# Reading a Binder Interface on Glutamate Racemase, One Mutation at a Time

The target was glutamate racemase from Pseudomonadota, shown here as a sequence that may be one domain of the protein. This enzyme makes the D-glutamate that bacteria build into their cell walls.

Target sequence: MLGMQRPTARLLAEAYTHDHIIWLATPASVVADRLFPQARQLGFKGCVHPVACHQWVDCIEQNRVAEIHVMLEDFVARHHDLFSRPNMKILYGCTHYPLLDRLLVKYLKTPCERIDPAITTAEALKLLLAQHDILRSGAKPSVRLLNGVAFQPSAVFA

The binder was a minibinder of 66 residues, and this was the starting point.

Starting design: SPEEEAKRLMKRLNDLHMQWLKAQGYDKALAARLLAEMKAIVRELRKFPGVAKDRPFRVQANFIMN

Nobody measured binding here: the structures and the effects described both came out of a structure prediction model.

## The site and the starting interface

The site lay on two stretches of the target. The first ran from Ile60 to Asp74, beginning near a short loop at Asn63 and Arg64 and continuing along a helix through Val65, Ala66, Glu67, His69, Val70 and Glu73. The second was helical, with Leu99, Leu100, Arg102, Leu103, Lys106 and Tyr107. The surface was therefore mixed: greasy patches of valine and leucine, acidic residues at one end, and basic ones at Arg102 and Lys106.

The binder met it with its helices 1 and 4. From helix 1, Asn14 and Asp15 hydrogen-bonded around target Asn63, His17 lay against Val65 and His69, and Met18 and Leu21 reached Leu99. Gln24, in the loop that followed, held Arg102. From helix 4, Arg55 formed a salt bridge with Glu73, while Pro56, Val59, Gln60 and Phe63 covered the ground from Val65 to Lys106.

Each variant below was compared with the working design, meaning the best one found up to that point.

## Pro56Val

Against the target, Pro56Val was predicted to make for a worse binder, so the starting design remained the working design. Pro56 sat on helix 4, against target Ala66 and Val70. With valine there, the model gave no reliable placement for the side chain. Both residues are nonpolar, so greasiness alone does not account for the loss. The likelier inference is that proline's compact, rigid shape suited this spot better.

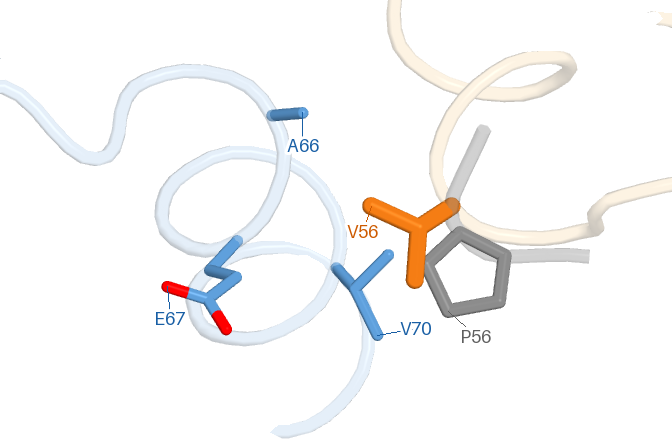
Close-up of Pro56Val, with the old side chain in gray, the new one in orange and target residues Ala66, Glu67 and Val70 in blue. These views use one predicted model apiece and draw its polar contacts as dashes; the text follows the consensus of the predictions, so the two can differ.

## His17Gln

His17Gln in the binder was expected to raise affinity for the target, and by a large margin; it was carried forward. His17, on helix 1, had rested against target Val65 and His69. Gln17 kept the Val65 contact and formed a hydrogen bond to His69. Binder Trp20 also came to lie against Arg102. Perhaps a neutral, polar side chain that could hydrogen-bond to His69 was a better partner than a second histidine.

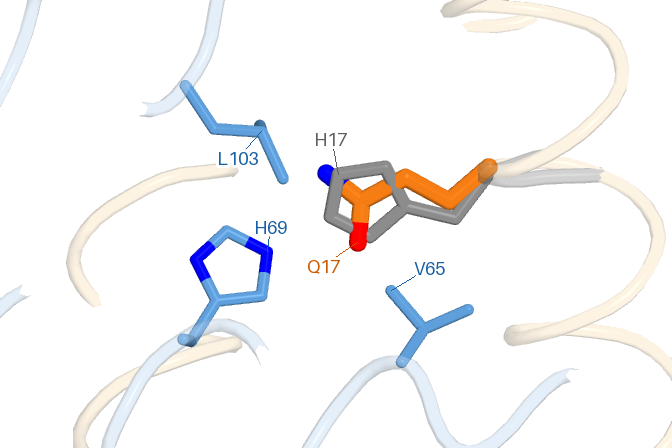
Close-up of His17Gln, the old binder laid onto the new pose, with target residues Val65, His69 and Leu103.

## Leu21Ala

For the binder, now carrying Gln17, Leu21Ala was predicted to make it bind the target about as well as before, and the mutation was not kept. Leu21 sat on helix 1 against target Leu99 and Leu103. Alanine, much smaller, made only faint contact with Leu99, Arg102 and Leu103. Around it, Asn14 gained a hydrogen bond to the backbone of Asn63, and Trp20 reached Leu103, while Met18 moved from Asn63 and Leu99 to Val65. Gln24 lost its hydrogen bond to Arg102. These gains may have offset the lost leucine contacts.

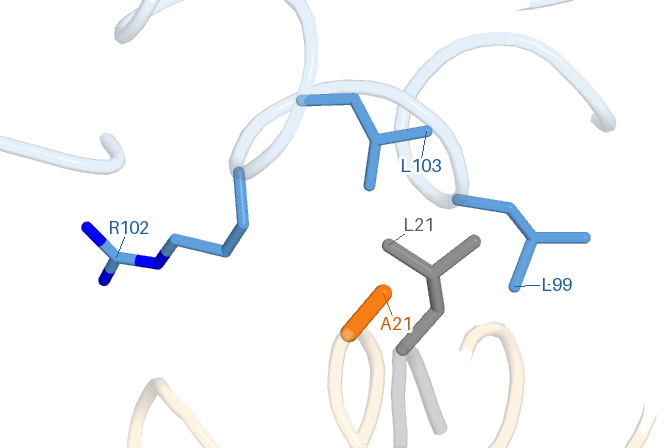
Close-up of Leu21Ala, with target residues Leu99, Arg102 and Leu103.

## Gln60His

In the Gln60His variant, the interaction with the target was predicted to be greatly weakened, and the working design stood. Gln60, on helix 4, had rested against target Ala66 and His69. His60 touched both and Val65 too, so its own contacts do not explain the drop. Elsewhere, Trp20 let go of Arg102 and Gln24 lost its hydrogen bond to that same residue. One tentative reading is that the bulkier ring disturbed the fit around it.

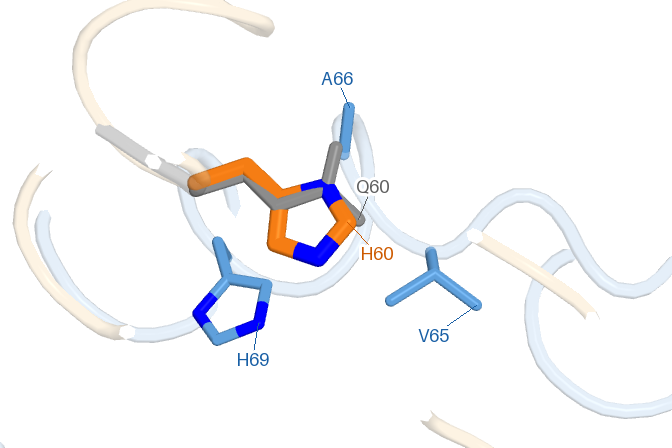
Close-up of Gln60His, with target residues Val65, Ala66 and His69.

## Val59Ala

Against the target, Val59Ala was predicted to make for a better binder, and it joined His17Gln in the working design. Val59, on helix 4, had leaned on target His69, Val70, Glu73 and Tyr107. Ala59 only grazed His69, Val70 and Tyr107, so the gain came despite weaker local contact. Meanwhile, Met18 on the other helix picked up Ile60 and Val65. The smaller side chain may have let the two helices settle more comfortably, though the contacts only hint at this.

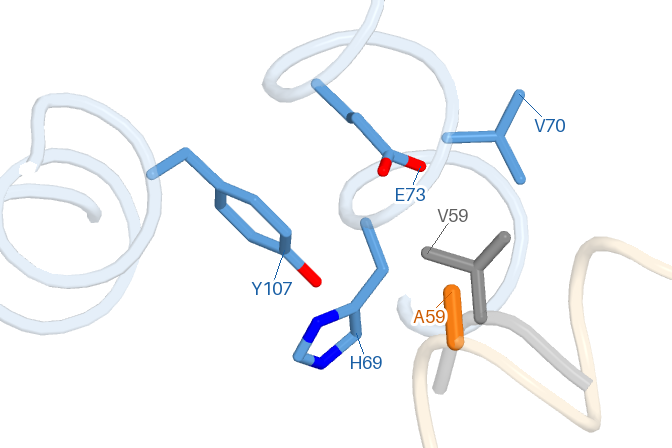
Close-up of Val59Ala, with target residues His69, Val70, Glu73 and Tyr107.

## Gln17Leu with Gln24Ser

Gln17Leu and Gln24Ser, made together in the binder, were expected to lower affinity for the target sharply, and neither was kept. Gln17 had touched target Val65 and hydrogen-bonded to His69; Gln24, in the loop after helix 1, had hydrogen-bonded to Arg102 and lain against it. In the double variant, neither new side chain had a dependable position. Leucine cannot hydrogen-bond through its side chain, which may have mattered at His69, but this pairing could not say which mutation did the damage.

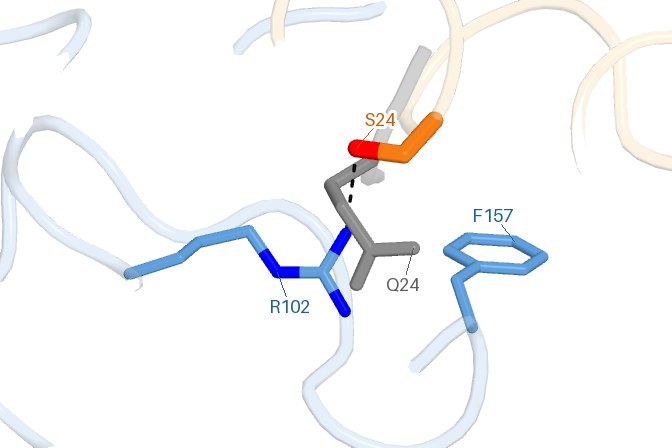
Close-up of Gln24Ser, with target residues Arg102 and Phe157.

## Phe63Tyr

For the binder, Phe63Tyr was predicted to make it bind the target no differently, so phenylalanine stayed. Phe63, on helix 4, lay against target His69, Leu103 and Lys106, and Tyr63 touched the same three residues. The two side chains share an aromatic ring and differ by one hydroxyl group. The likely inference is that the ring did the work and the hydroxyl was simply tolerated.

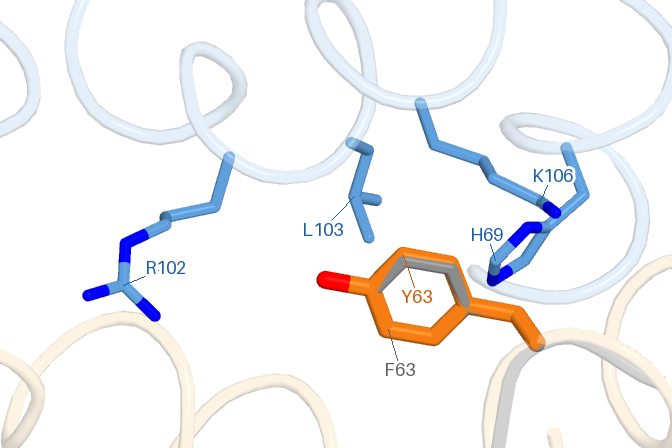
Close-up of Phe63Tyr, with target residues His69, Arg102, Leu103 and Lys106.

## Asp15Glu

In the Asp15Glu variant, the interaction with the target was predicted to be preserved, and the working design kept its aspartate. Asp15, on helix 1, hydrogen-bonded to target Asn63. Glu15 has the same negative charge on a longer side chain, yet it made only slight contact with Asn63, and Gln24 lost its contact with Arg102. Since the outcome hardly moved, the hydrogen bond from position 15 was probably worth little by itself.

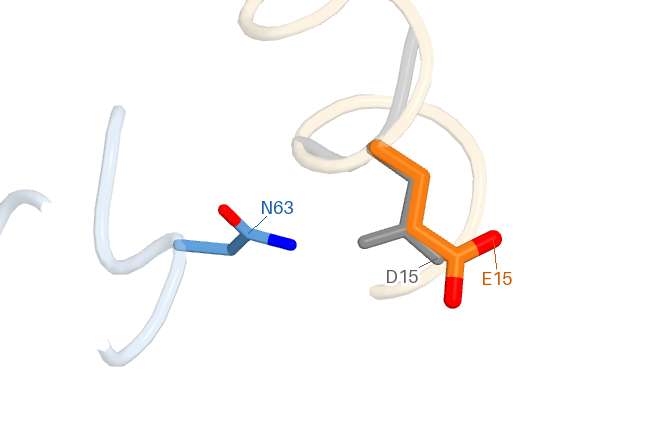
Close-up of Asp15Glu, with target residue Asn63.

## Asn14Ile

Against the target, Asn14Ile was predicted to make for a far worse binder, and it was dropped. Asn14, on helix 1, rested against target Val65 at this stage, close to the loop at Asn63. Isoleucine might seem a natural neighbor for a valine, but the model could not place it with confidence. The probable reason is polarity: isoleucine's side chain has nothing to offer the exposed polar groups of that loop.

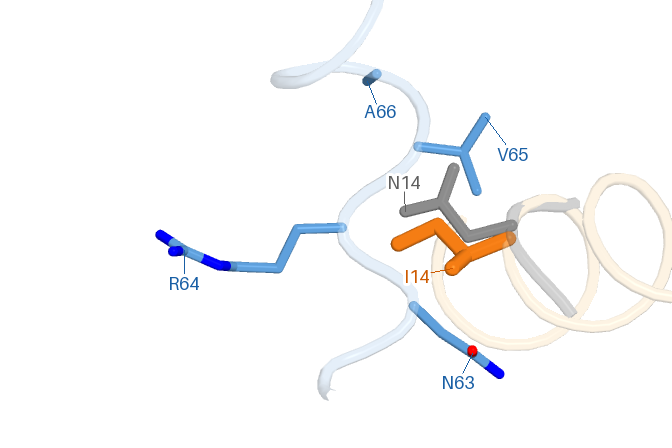
Close-up of Asn14Ile, the variant laid onto the earlier design's pose, with target residues Asn63, Arg64, Val65 and Ala66.

## Leu21Phe

Leu21Phe in the binder was expected to lower affinity for the target by a wide margin, and leucine stayed at position 21. Leu21 lay against target Leu99 and Leu103. Phe21 touched both and added Leu100, while Met18 lost Val65. More greasy contact at the mutated position did not help. Size is the plausible culprit, since a large ring may have been too much for a space that leucine filled well.

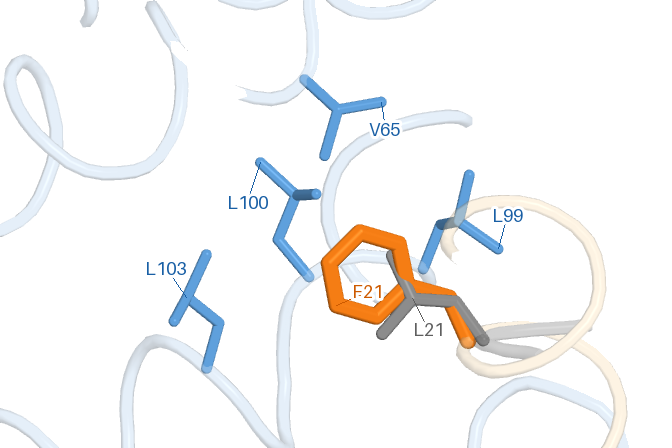
Close-up of Leu21Phe, with target residues Val65, Leu99, Leu100 and Leu103.

## Met18Phe

For the binder, Met18Phe was predicted to make it bind the target much worse, and methionine was retained. Met18, on helix 1, touched target Ile60, Asn63, Val65 and Leu99. Phe18 held on to all of these except Val65. One lost contact seems a small cause for so large an effect. Perhaps the stiff ring could not adapt to this uneven patch as methionine's flexible chain did.

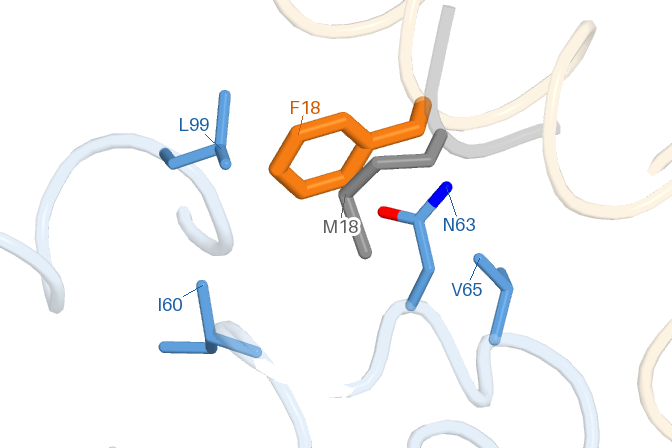
Close-up of Met18Phe, with target residues Ile60, Asn63, Val65 and Leu99.

## Tyr26Phe

In the Tyr26Phe variant, the interaction with the target was predicted to be preserved, and the mutation was not carried forward. Tyr26 sat in the loop after helix 1 and had no lasting contact with the target; neither did Phe26. Removing a hydroxyl group that did nothing at the interface would be expected to change little.

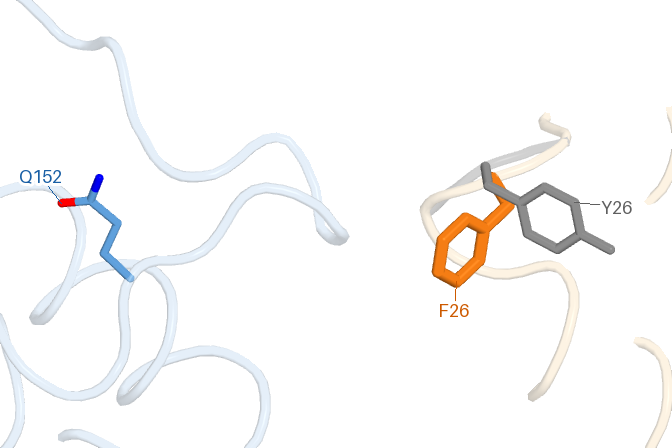
Close-up of Tyr26Phe, with target residue Gln152.

## Phe63Leu

Against the target, Phe63Leu was predicted to make for a far worse binder, so phenylalanine remained. Leu63 still reached target His69, Leu103 and Lys106, and even added Tyr107, though Met18 lost Val65. A count of neighbors would have missed this result. What leucine lacks is the aromatic ring that phenylalanine and tyrosine share, and that is the likeliest reason position 63 accepted tyrosine but not leucine.

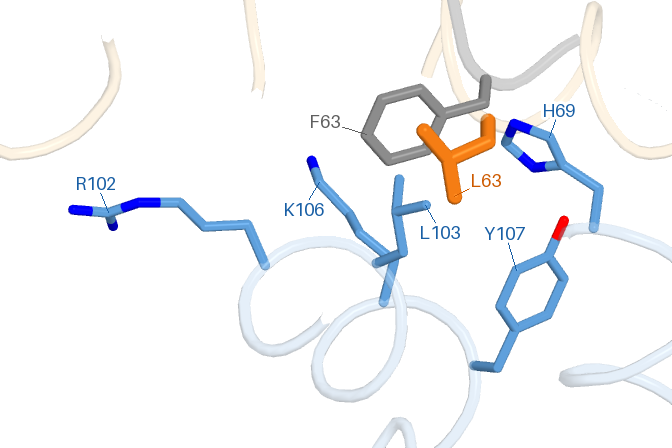
Close-up of Phe63Leu, with target residues His69, Arg102, Leu103, Lys106 and Tyr107.

## Leu21Thr

Leu21Thr in the binder was expected to lower affinity for the target severely, and it was set aside. Thr21 gained a hydrogen bond to the backbone of target Leu99 and still touched Leu103, but it no longer rested against Leu99 as leucine had. Asn14 gained a hydrogen bond to the backbone of Asn63 and Gln60 reached Val65, while Met18 lost Ile60 and Asn63. A polar hydroxyl was probably a poor match for a patch lined with leucines.

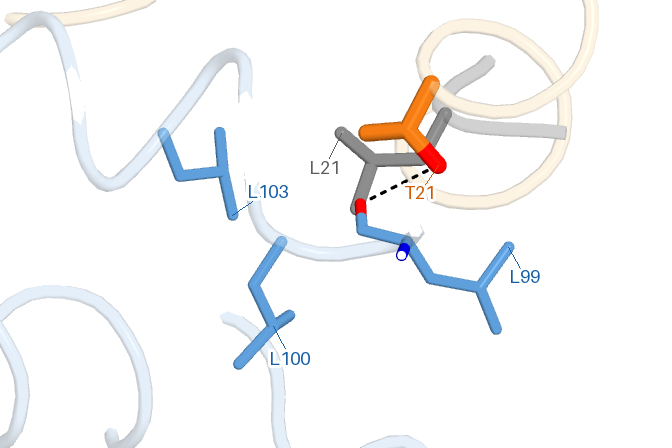
Close-up of Leu21Thr, with target residues Leu99, Leu100 and Leu103.

## Met18Gln

For the binder, Met18Gln was predicted to make it bind the target far worse, and the working design was unchanged. Gln18 formed hydrogen bonds to target Asn63 and to the backbone of Ile60, and it still lay against Asn63 and Val65. It gave up methionine's contact with Leu99 and its greasy contact with Ile60. The inference is that new polar bonds did not repay the loss of a nonpolar side chain here.

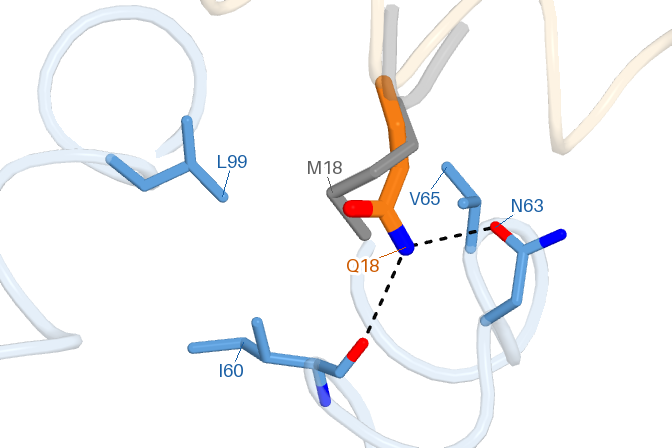
Close-up of Met18Gln, with target residues Ile60, Asn63, Val65 and Leu99.

## Met10Lys with Tyr26Arg

In the variant with both Met10Lys and Tyr26Arg, the interaction with the target was predicted to be strengthened, and both mutations were carried forward. Met10, on helix 1, had only brushed target Ala66, and Tyr26 had no lasting contact. Lys10 and Arg26 had none either. The one change at the interface was a hydrogen bond from Asn14 to the backbone of Asn63. The contacts do not really explain the gain, and the two mutations cannot be credited separately.

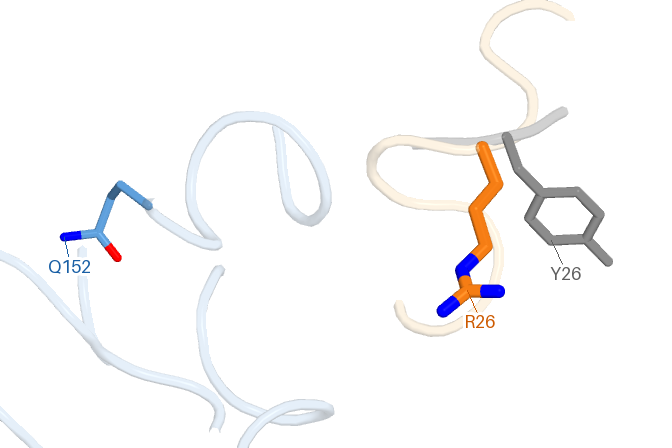
Close-up of Tyr26Arg, with target residue Gln152.

## Asn14Leu

Against the target, Asn14Leu was predicted to make for a far worse binder, and asparagine stayed. In the working design, Asn14 now hydrogen-bonded to the backbone of target Asn63 and Ala66 and rested against Val65. Leu14 had no trustworthy placement. As with isoleucine, the side chain was greasy and could form no hydrogen bonds, which is the probable reason both failed in the model.

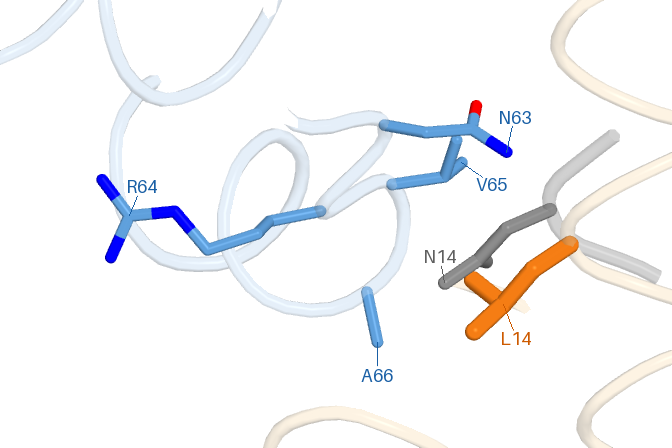
Close-up of Asn14Leu, with target residues Asn63, Arg64, Val65 and Ala66.

## Asn14Asp

Asn14Asp in the binder was expected to leave affinity for the target intact, and the working design was kept. Asp14 hydrogen-bonded to the backbone of target Val65 and Ala66, where asparagine had used Asn63 and Ala66, and it still touched Val65. The two side chains are close in size and both polar. That similarity probably mattered more than the added negative charge.

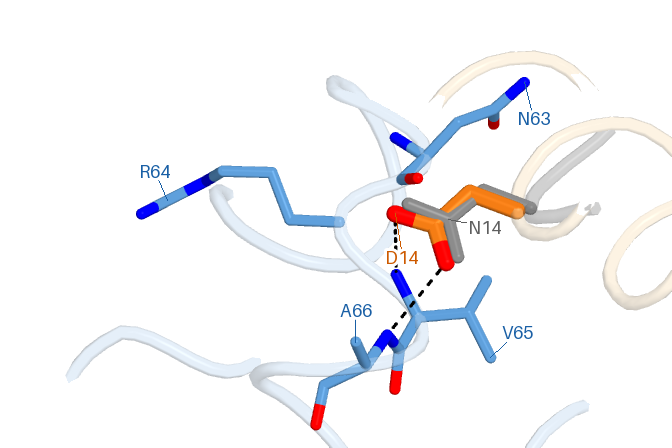
Close-up of Asn14Asp, with target residues Asn63, Arg64, Val65 and Ala66.

## Gln24Ser

For the binder, Gln24Ser on its own was predicted to make it bind the target no differently, and glutamine stayed. Gln24 had lain against target Arg102; Ser24 did the same and added a hydrogen bond to it. A small polar side chain was evidently enough. This also shed light on the earlier double variant: its steep loss probably came mostly from Gln17Leu, although the working design had changed in between.

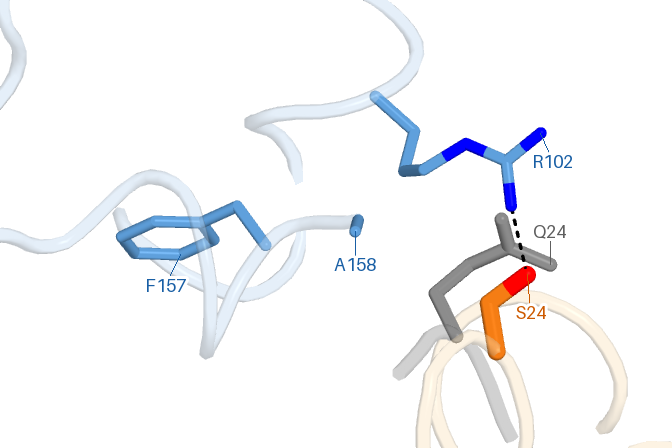
Close-up of Gln24Ser, with target residues Arg102, Phe157 and Ala158.

## The final design

The best design overall carried His17Gln, Val59Ala, Met10Lys and Tyr26Arg, and was predicted to bind far better than the starting design. The model was confident of its interface.

Final design: SPEEEAKRLKKRLNDLQMQWLKAQGRDKALAARLLAEMKAIVRELRKFPGVAKDRPFRAQANFIMN

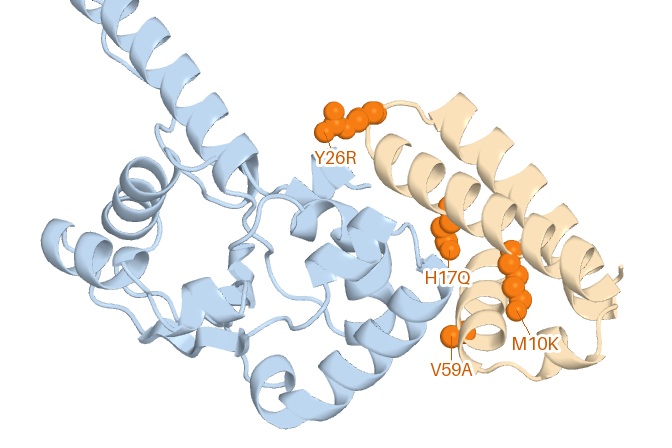
The whole final complex, with the target in pale blue, the binder in pale orange and the side chains that differ from the start as orange spheres.

## What this target wants from a binder

The predictions favored a greasy center with polar residues around it. At the center, position 18 called for methionine: phenylalanine and glutamine were both far worse there. Position 21, facing Leu99 and Leu103, suited leucine. Alanine was tolerated in an earlier background, but phenylalanine and threonine cost a great deal. Position 63 needed an aromatic ring beside His69, Leu103 and Lys106, and either phenylalanine or tyrosine served.

Near the Asn63 loop, position 14 needed a short polar side chain. Asparagine and aspartate were equivalent, while isoleucine and leucine were strongly disfavored. Position 15 was more forgiving, accepting aspartate or glutamate. At position 17, facing Val65 and His69, glutamine was much preferred to histidine, and leucine was probably harmful, though it was tried only alongside another mutation. Position 24, at Arg102, accepted glutamine or serine.

On helix 4, the predictions favored proline over valine at 56, alanine over valine at 59, and glutamine over histidine at 60. Arg55, with its salt bridges to Glu73 and Asp74, and Trp20, against Arg102, looked well matched to their partners but were never varied. Lysine at 10 and arginine at 26 helped as a pair, for reasons the contacts leave open.

The things to avoid were greasy side chains at position 14, polar replacements at 18 and 21, and extra bulk at 21. Contact counts also deserved caution: several variants kept or gained contacts and were still predicted to bind far worse.